Side-chain swaps in a nanobody against ribosomal protein L30

The target was 50S ribosomal protein L30 from Alphaproteobacteria.

Target sequence: MPFRTLEERPKGQTITLEQVASPARRPASQEQILIGLGLNKLHRRSTLQNSDAVWGMVCKVRHMVRVVNEAPTA

Starting nanobody, numbered sequentially along the chain: QVQLQESGGGLVQAGSSLRLACAATGSFRMILKMGWYRQAPGKQRGMVAIIDLLGDTNYADSVKGRFTISRDNAKNTVYLQMNSLKPEDTATYYCHALPLTREGGIYIEREYWGQGTQVTVSS

Here is the predicted structure of the unmutated complex.
């Protein structure tokens, strides 16, 4: 398959993401999701509550983010 | 500190239409879901319609085909168009929102409710 299997949802209380691709040339809604997740440039990290709604948004932009196993950055 | 301001309620006759609006203000990144719940006296508060950030909707069976939810992401406002109103639609209608807010270095979804707006449908 040309794409990785959807990353497994983290089991802890939080999800930490890193932006690994630019939203350039993508629908504005996907950029809006990244910004709402706290991601506004490559390599930025954001930590969010691990809820069904948050994970659903992560899946919408999965091609631009990766899940990181780290505590929230200060 | 998210505030929800409802408007558009009132007293109407059966078969009439009303449009409710709810504007969200305050400190948040985005609102994952917005919607409307209603509560008649002596009953539990129940879902009427919800809409997520991408426009996907879900309706209670009792309002399907009559009510339409929409949102304006630029204004952080949700609307409920209520057509063909019936006396059983009489209730206090509450705006509901799930914004992401930053607390303690992480983004947390929190549940917020409006104060409610009365919709009364006379026969």
């Amino acid at each position: 398959m040309p794409f990785r299997t959807l990353e497994e949802r983290p089991k802890g209380q939080t999800i930490t993401l890193e932006q690994v691709a630019s939203p350039a040339r993508r629908p504005a809604s996907q950029e809006q999701i990244l910004i709402g997740l706290g991601l506004n440039k490559l390599h930025r990290r954001s930590t969010l509550q691990n809820s069904d709604a948050v994970w659903g948004m992560v899946c919408k932009v999965r091609h631009m983010v990766r899940v990181v196993n780290e505590a929230p950055t200060a | 500190q998210v505030q929800l301001q409802e408007s558009g309620g009132g007293l109407v006759q059966a078969g009439s239409s009303l449009r409710l609006a709810c504007a969200a203000t305050g400190s948040f990144r985005m609102i994952l879901k917005m919607g409307w719940y209603r509560q008649a006296p002596g009953k539990q508060r129940g879902m009427v319609a919800i809409i997520d950030l991408l426009g996907d909707t879900n309706y209670a069976d009792s309002v399907k085909g009559r009510f339409t939810i929409s949102r304006d992401n630029a204004k952080n406002t949700v609307y409920l168009q209520m057509n063909s109103l019936k006396p059983e639609d009489t209730a206090t209608y509450y705006c509901h929102a799930l914004p992401l807010t930053r607390e303690g270095g992480i983004y947390i979804e929190r549940e917020y409710w409006g104060q409610g707006t009365q919709v009364t449908v006379s026969s």

All structures and effects on binding here are computed estimates, not measurements.

1. The first swap was Y107->I in the binder's CDR3. The tyrosine's contacts were unknown, since the starting design could not be placed reliably on the target. When the swap was modeled, the complex was stabilized, and this design became the running best. I107 rested against target L37 and L48, and its backbone hydrogen-bonded to those of target T47 and Q49. Isoleucine favors extended backbones, which probably suited pairing with this target strand.

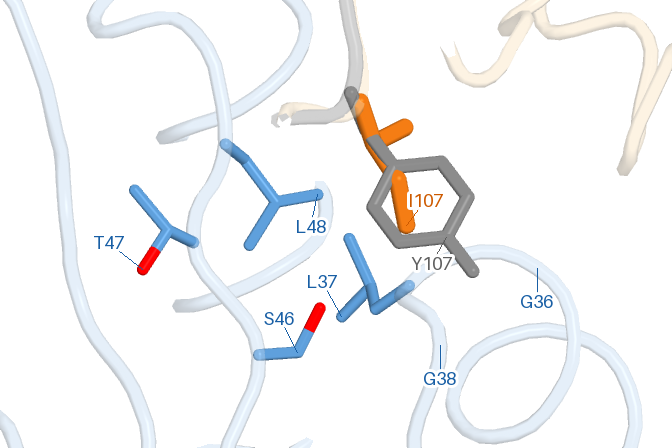
Y107->I near target G36, L37, G38 and S46 to L48, with the old side chain gray, the new one orange and target residues blue. The close-ups each come from a single predicted structure, whose polar contacts are dashed; the text goes by what most predictions agree on, which may be fewer bonds.

2. Next door, I106->N replaced a binder residue lying against target T47 and L48. Predicted binding was weaker, and the swap was dropped. Asparagine reached T47 but not L48, suggesting that a polar amide was a poor partner for that leucine.

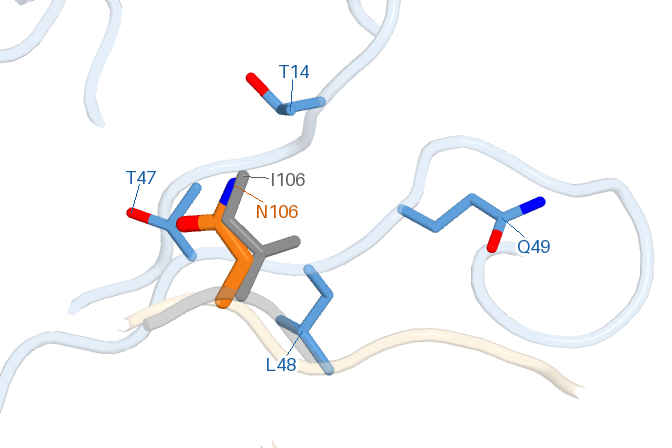
I106->N beside target T14, T47, L48 and Q49.

3. This trial paired R29->L in CDR1 with I106->F. Binder R29 had hydrogen-bonded to the backbone of target I35 and G36, while I106 touched target T47 and L48. The variant was predicted to stick worse than the running best and was discarded. L29 lost the hydrogen bonds and only grazed G36, and F106 exchanged target L48 for T14. Either loss could have been responsible.

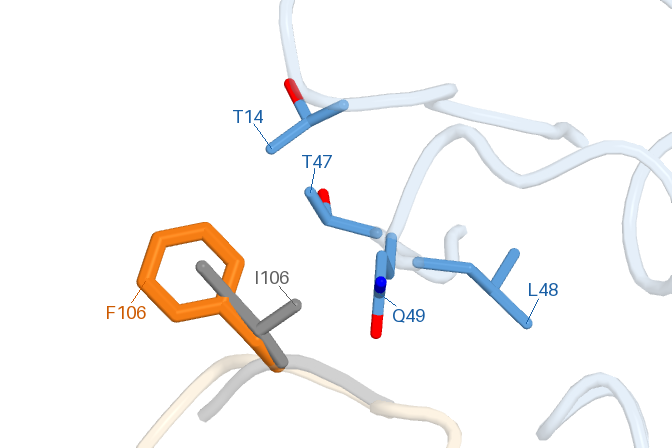
I106->F beside target T14, T47, L48 and Q49.

4. L53->I in CDR2 came with L100->P in CDR3. Binder L53 had leaned on target M57, and L100 had brushed target G36, L37 and V54. The modeled complex was greatly destabilized, so both leucines stayed. No reliable placement emerged. Proline may have distorted CDR3, though its effect was not isolated.

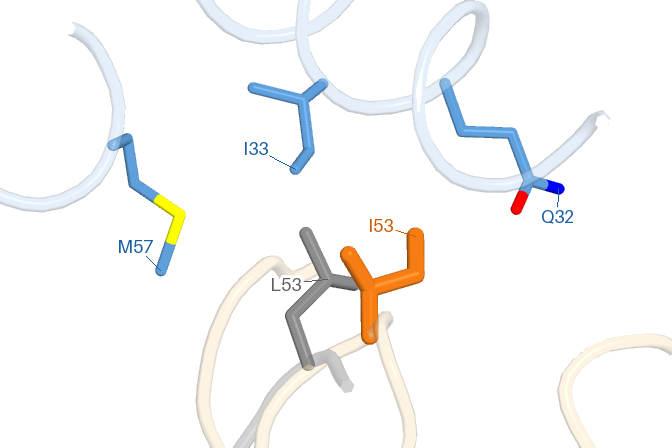
L53->I near target Q32, I33 and M57.

5. M30->L changed a CDR1 residue touching target I33, G36, L37 and M57. Computed binding was about the same, and methionine was retained. Leucine kept only the G36 contact, so methionine's wider reach apparently added little.

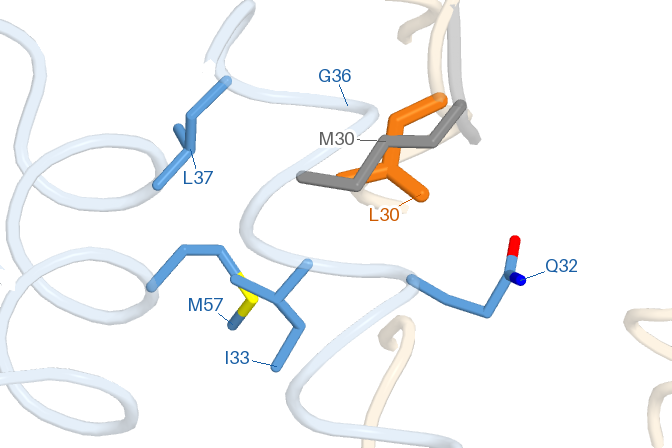
M30->L among target Q32, I33, G36, L37 and M57.

6. R29->G, L100->A and G105->A were tried together. Binder R29 had bonded to the target backbone at I35 and G36, L100 had skimmed target G36, L37 and V54, and G105 had just reached target T47. This binder was expected to stick far worse than the running best and was set aside. It had no dependable bound position. Lost hydrogen bonds, lost bulk or a stiffer loop could each have contributed.

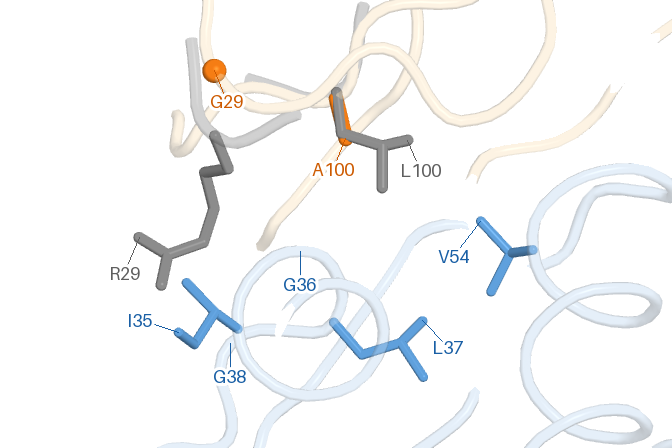
R29->G and L100->A near target I35 to G38 and V54.

7. L32->I in CDR1 accompanied R102->K in CDR3. Binder L32 had sat against target A53 and M57, while R102 grazed target G38. In the model the complex was stabilized, and both swaps entered the running best. I32 added target V54, K102 made no lasting contact, and binder M30 lost target I33. A closer hydrophobic fit on the helix was plausible, but neither swap was tested alone.

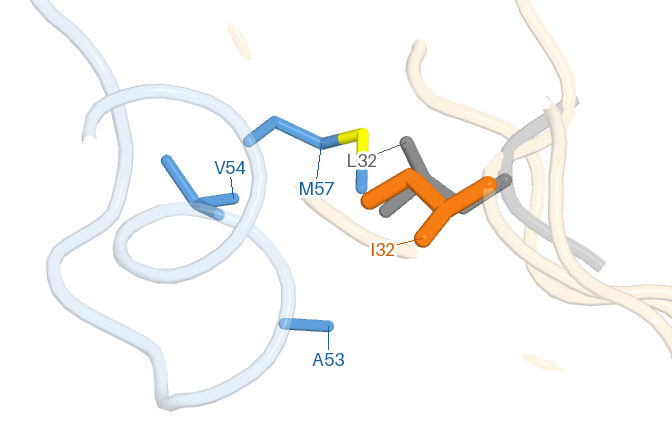
L32->I beside target A53, V54 and M57.

8. L54->I altered a CDR2 residue resting on target I33 and K60. Predicted binding hardly changed, and the swap was not kept. I54 additionally reached target S29, and binder D52 gained a salt bridge to K60, but binder M30 lost target L37 and M57. These shifts may have been minor or may have canceled out.

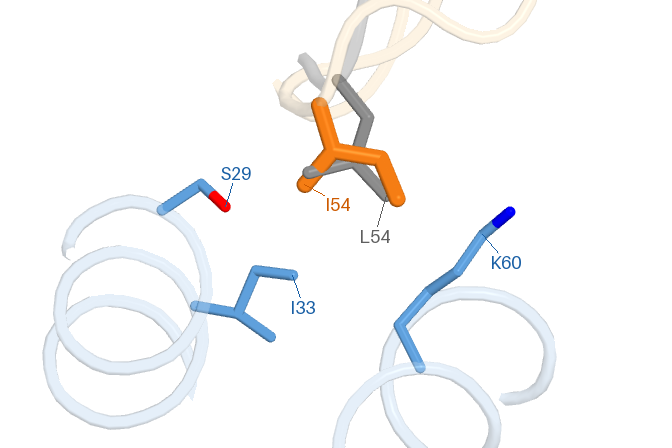
L54->I beside target S29, I33 and K60.

9. I107->R and E109->L both changed CDR3. I107 had touched target L37 and L48 and paired with the target strand, while E109 hydrogen-bonded to target S51 and, through its backbone, to Q49. The variant was predicted to hold far less well than the running best and was dropped. It could not be placed with confidence. A charge beside the leucines, or loss of the S51 bond, could explain this.

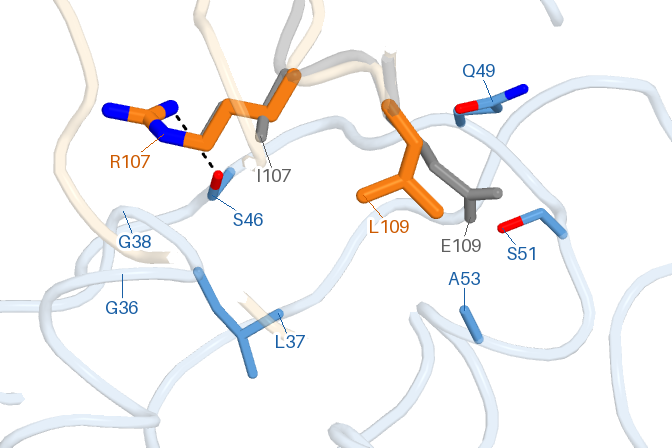
I107->R and E109->L near target G36 to G38, S46, Q49, S51 and A53.

10. E109->F alone replaced the binder's hydrogen-bonding partner for target Q49 and S51. When it was modeled, the complex was severely destabilized, so glutamate stayed. No trustworthy arrangement was found. A phenyl ring cannot replace a carboxylate's hydrogen bond to serine, suggesting that this position needed a polar acceptor.

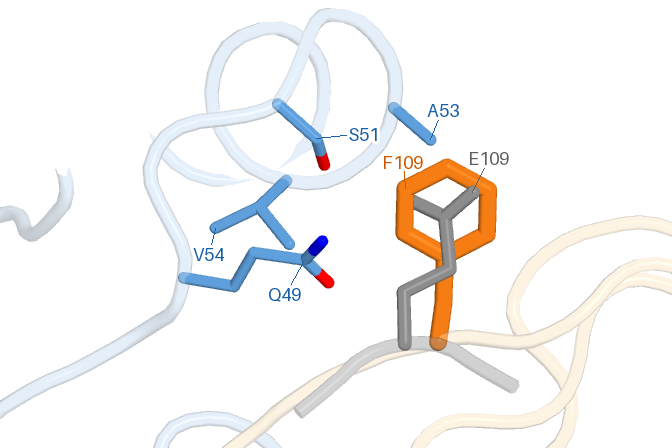
E109->F near target Q49, S51, A53 and V54.

11. This trial combined R29->S, I32->L and I107->F. Binder R29 had bonded to target I35 and G36, I32 had covered target A53, V54 and M57, and I107 had met target L37 and L48. Computed binding was about equal, and none was adopted. The serine kept a bond to G36, L32 touched only A53, and F107 traded target L37 for G38 with its backbone pairing intact. That preserved pairing may have made the ring tolerable, though the contacts did not explain why the starting tyrosine fared differently.

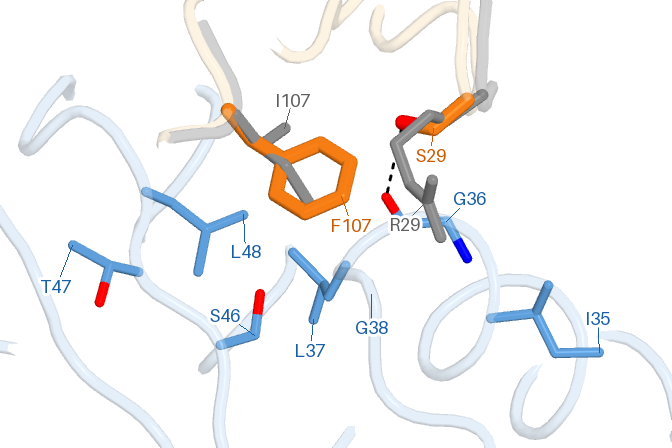
I107->F and R29->S near target I35 to G38 and S46 to L48.

12. L100->F enlarged a CDR3 residue in only light contact with target G36, L37 and V54. This binder was expected to stick much worse than the running best, and leucine remained. F100 pressed on target V54 and M57, binder I32 lost V54, and binder M30 shifted from target L37 to I33. The ring perhaps gained its contacts by crowding its neighbors.

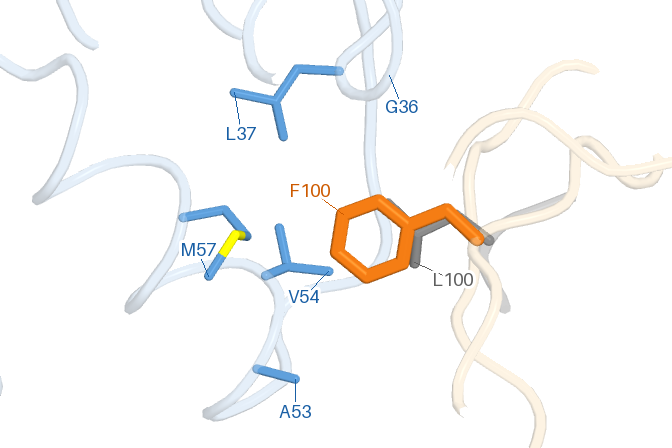
L100->F among target G36, L37, A53, V54 and M57.

13. L54->E, I108->V and E109->D came together. Binder L54 had touched target I33 and K60, I108 had lain on target Q49, and E109 had bonded to target Q49 and S51. The modeled complex was stabilized, and all three were carried forward. E54 formed a salt bridge with K60, V108 and D109 preserved their predecessors' contacts, and binder I32 lost target V54. Pairing an acid with the lysine was a likely contributor, although the shorter CDR3 side chains could also have helped.

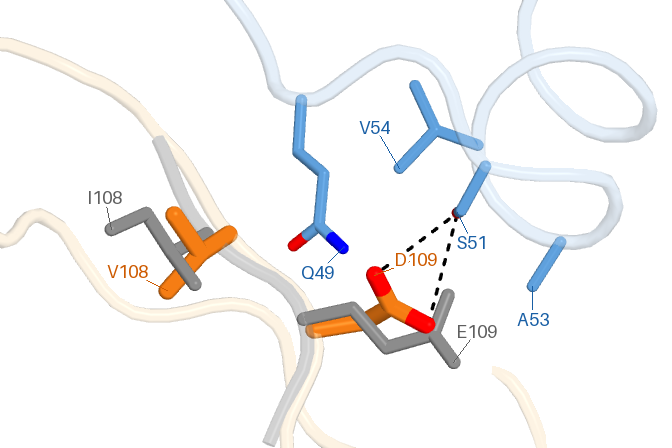
E109->D and I108->V beside target Q49, S51, A53 and V54.

14. R29->S was paired with K33->R in CDR1. R29 had bonded to the backbone of target I35 and G36, and K33 had no consistent partner. Predicted binding was essentially unchanged, so the running best stood. The serine held G36, R33 brushed target A53, and binder E54 reached target S29. A small hydrogen-bond donor seemed sufficient at binder position 29.

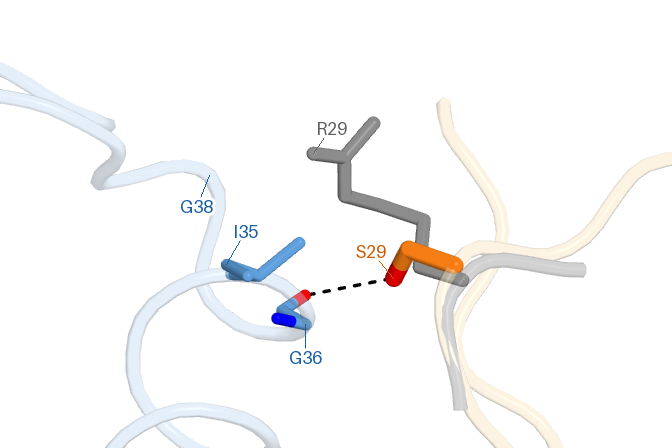
R29->S beside target I35, G36 and G38.

15. I32->P was combined with L53->F. In the running best, I32 touched target A53 and M57, and L53 now rested on target I33. The new binder was predicted to stick better and became the running best. P32 kept both contacts, F53 spread across target S29, Q32, I33 and M57, and binder D56 gained a salt bridge to target K60. The broad ring may have covered the helical surface better, while proline may have steadied CDR1.

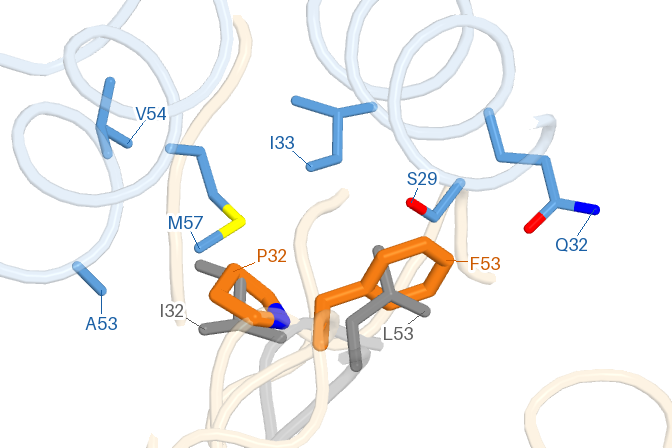
L53->F and I32->P near target S29, Q32, I33, A53, V54 and M57.

16. I107->L and D109->P changed the binder residues that touched target L37 and L48 and hydrogen-bonded to target T47, Q49 and S51. When they were modeled, the complex was strongly destabilized, and neither was kept. L107 preserved isoleucine's contacts, whereas P109 lay against target Q49 and V54 without the former hydrogen bonds. Proline lacks both a backbone NH and a polar side chain, making it the likelier cause.

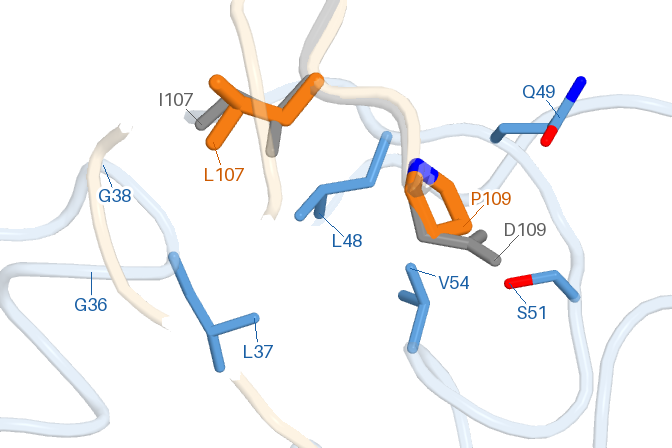
I107->L and D109->P near target G36 to G38, L48, Q49, S51 and V54.

The best design overall came from trial 15 and was predicted to bind far better than the start. It carried Y107->I, R102->K, L54->E, I108->V, E109->D, L53->F and, by way of isoleucine, L32->P.

Final sequence: QVQLQESGGGLVQAGSSLRLACAATGSFRMIPKMGWYRQAPGKQRGMVAIIDFEGDTNYADSVKGRFTISRDNAKNTVYLQMNSLKPEDTATYYCHALPLTKEGGIIVDREYWGQGTQVTVSS

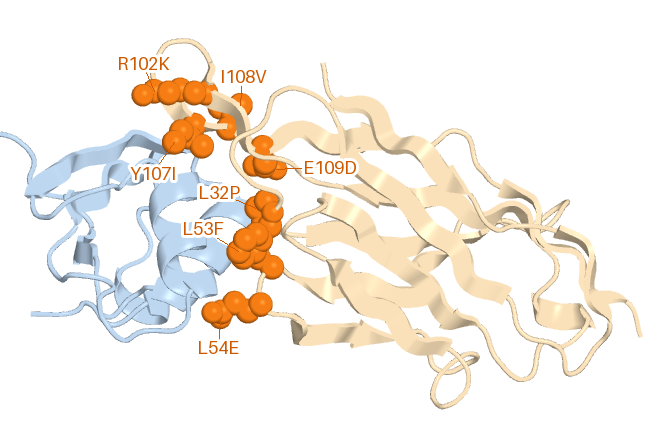
The final complex, with the target pale blue, the binder pale orange and side chains that differ from the start as orange spheres.

The predictions favored a CDR3 running along the target's T47 to Q49 strand, with isoleucines at binder positions 106 and 107, a branched hydrophobic residue at 108, and an acid at 109 bonding to target Q49 and S51. In CDR2 they favored an aromatic ring at 53 and acids at 52, 54 and 56 around target K60, though the gains there came in combined swaps. In CDR1 they favored a hydrogen-bond donor at 29 for the target backbone and a compact nonpolar residue at 32 against target A53 and M57.

The predictions argued against nonpolar residues at binder position 109, swaps at 106 that gave up target L48, and replacing binder L100, even though it touched the target only lightly.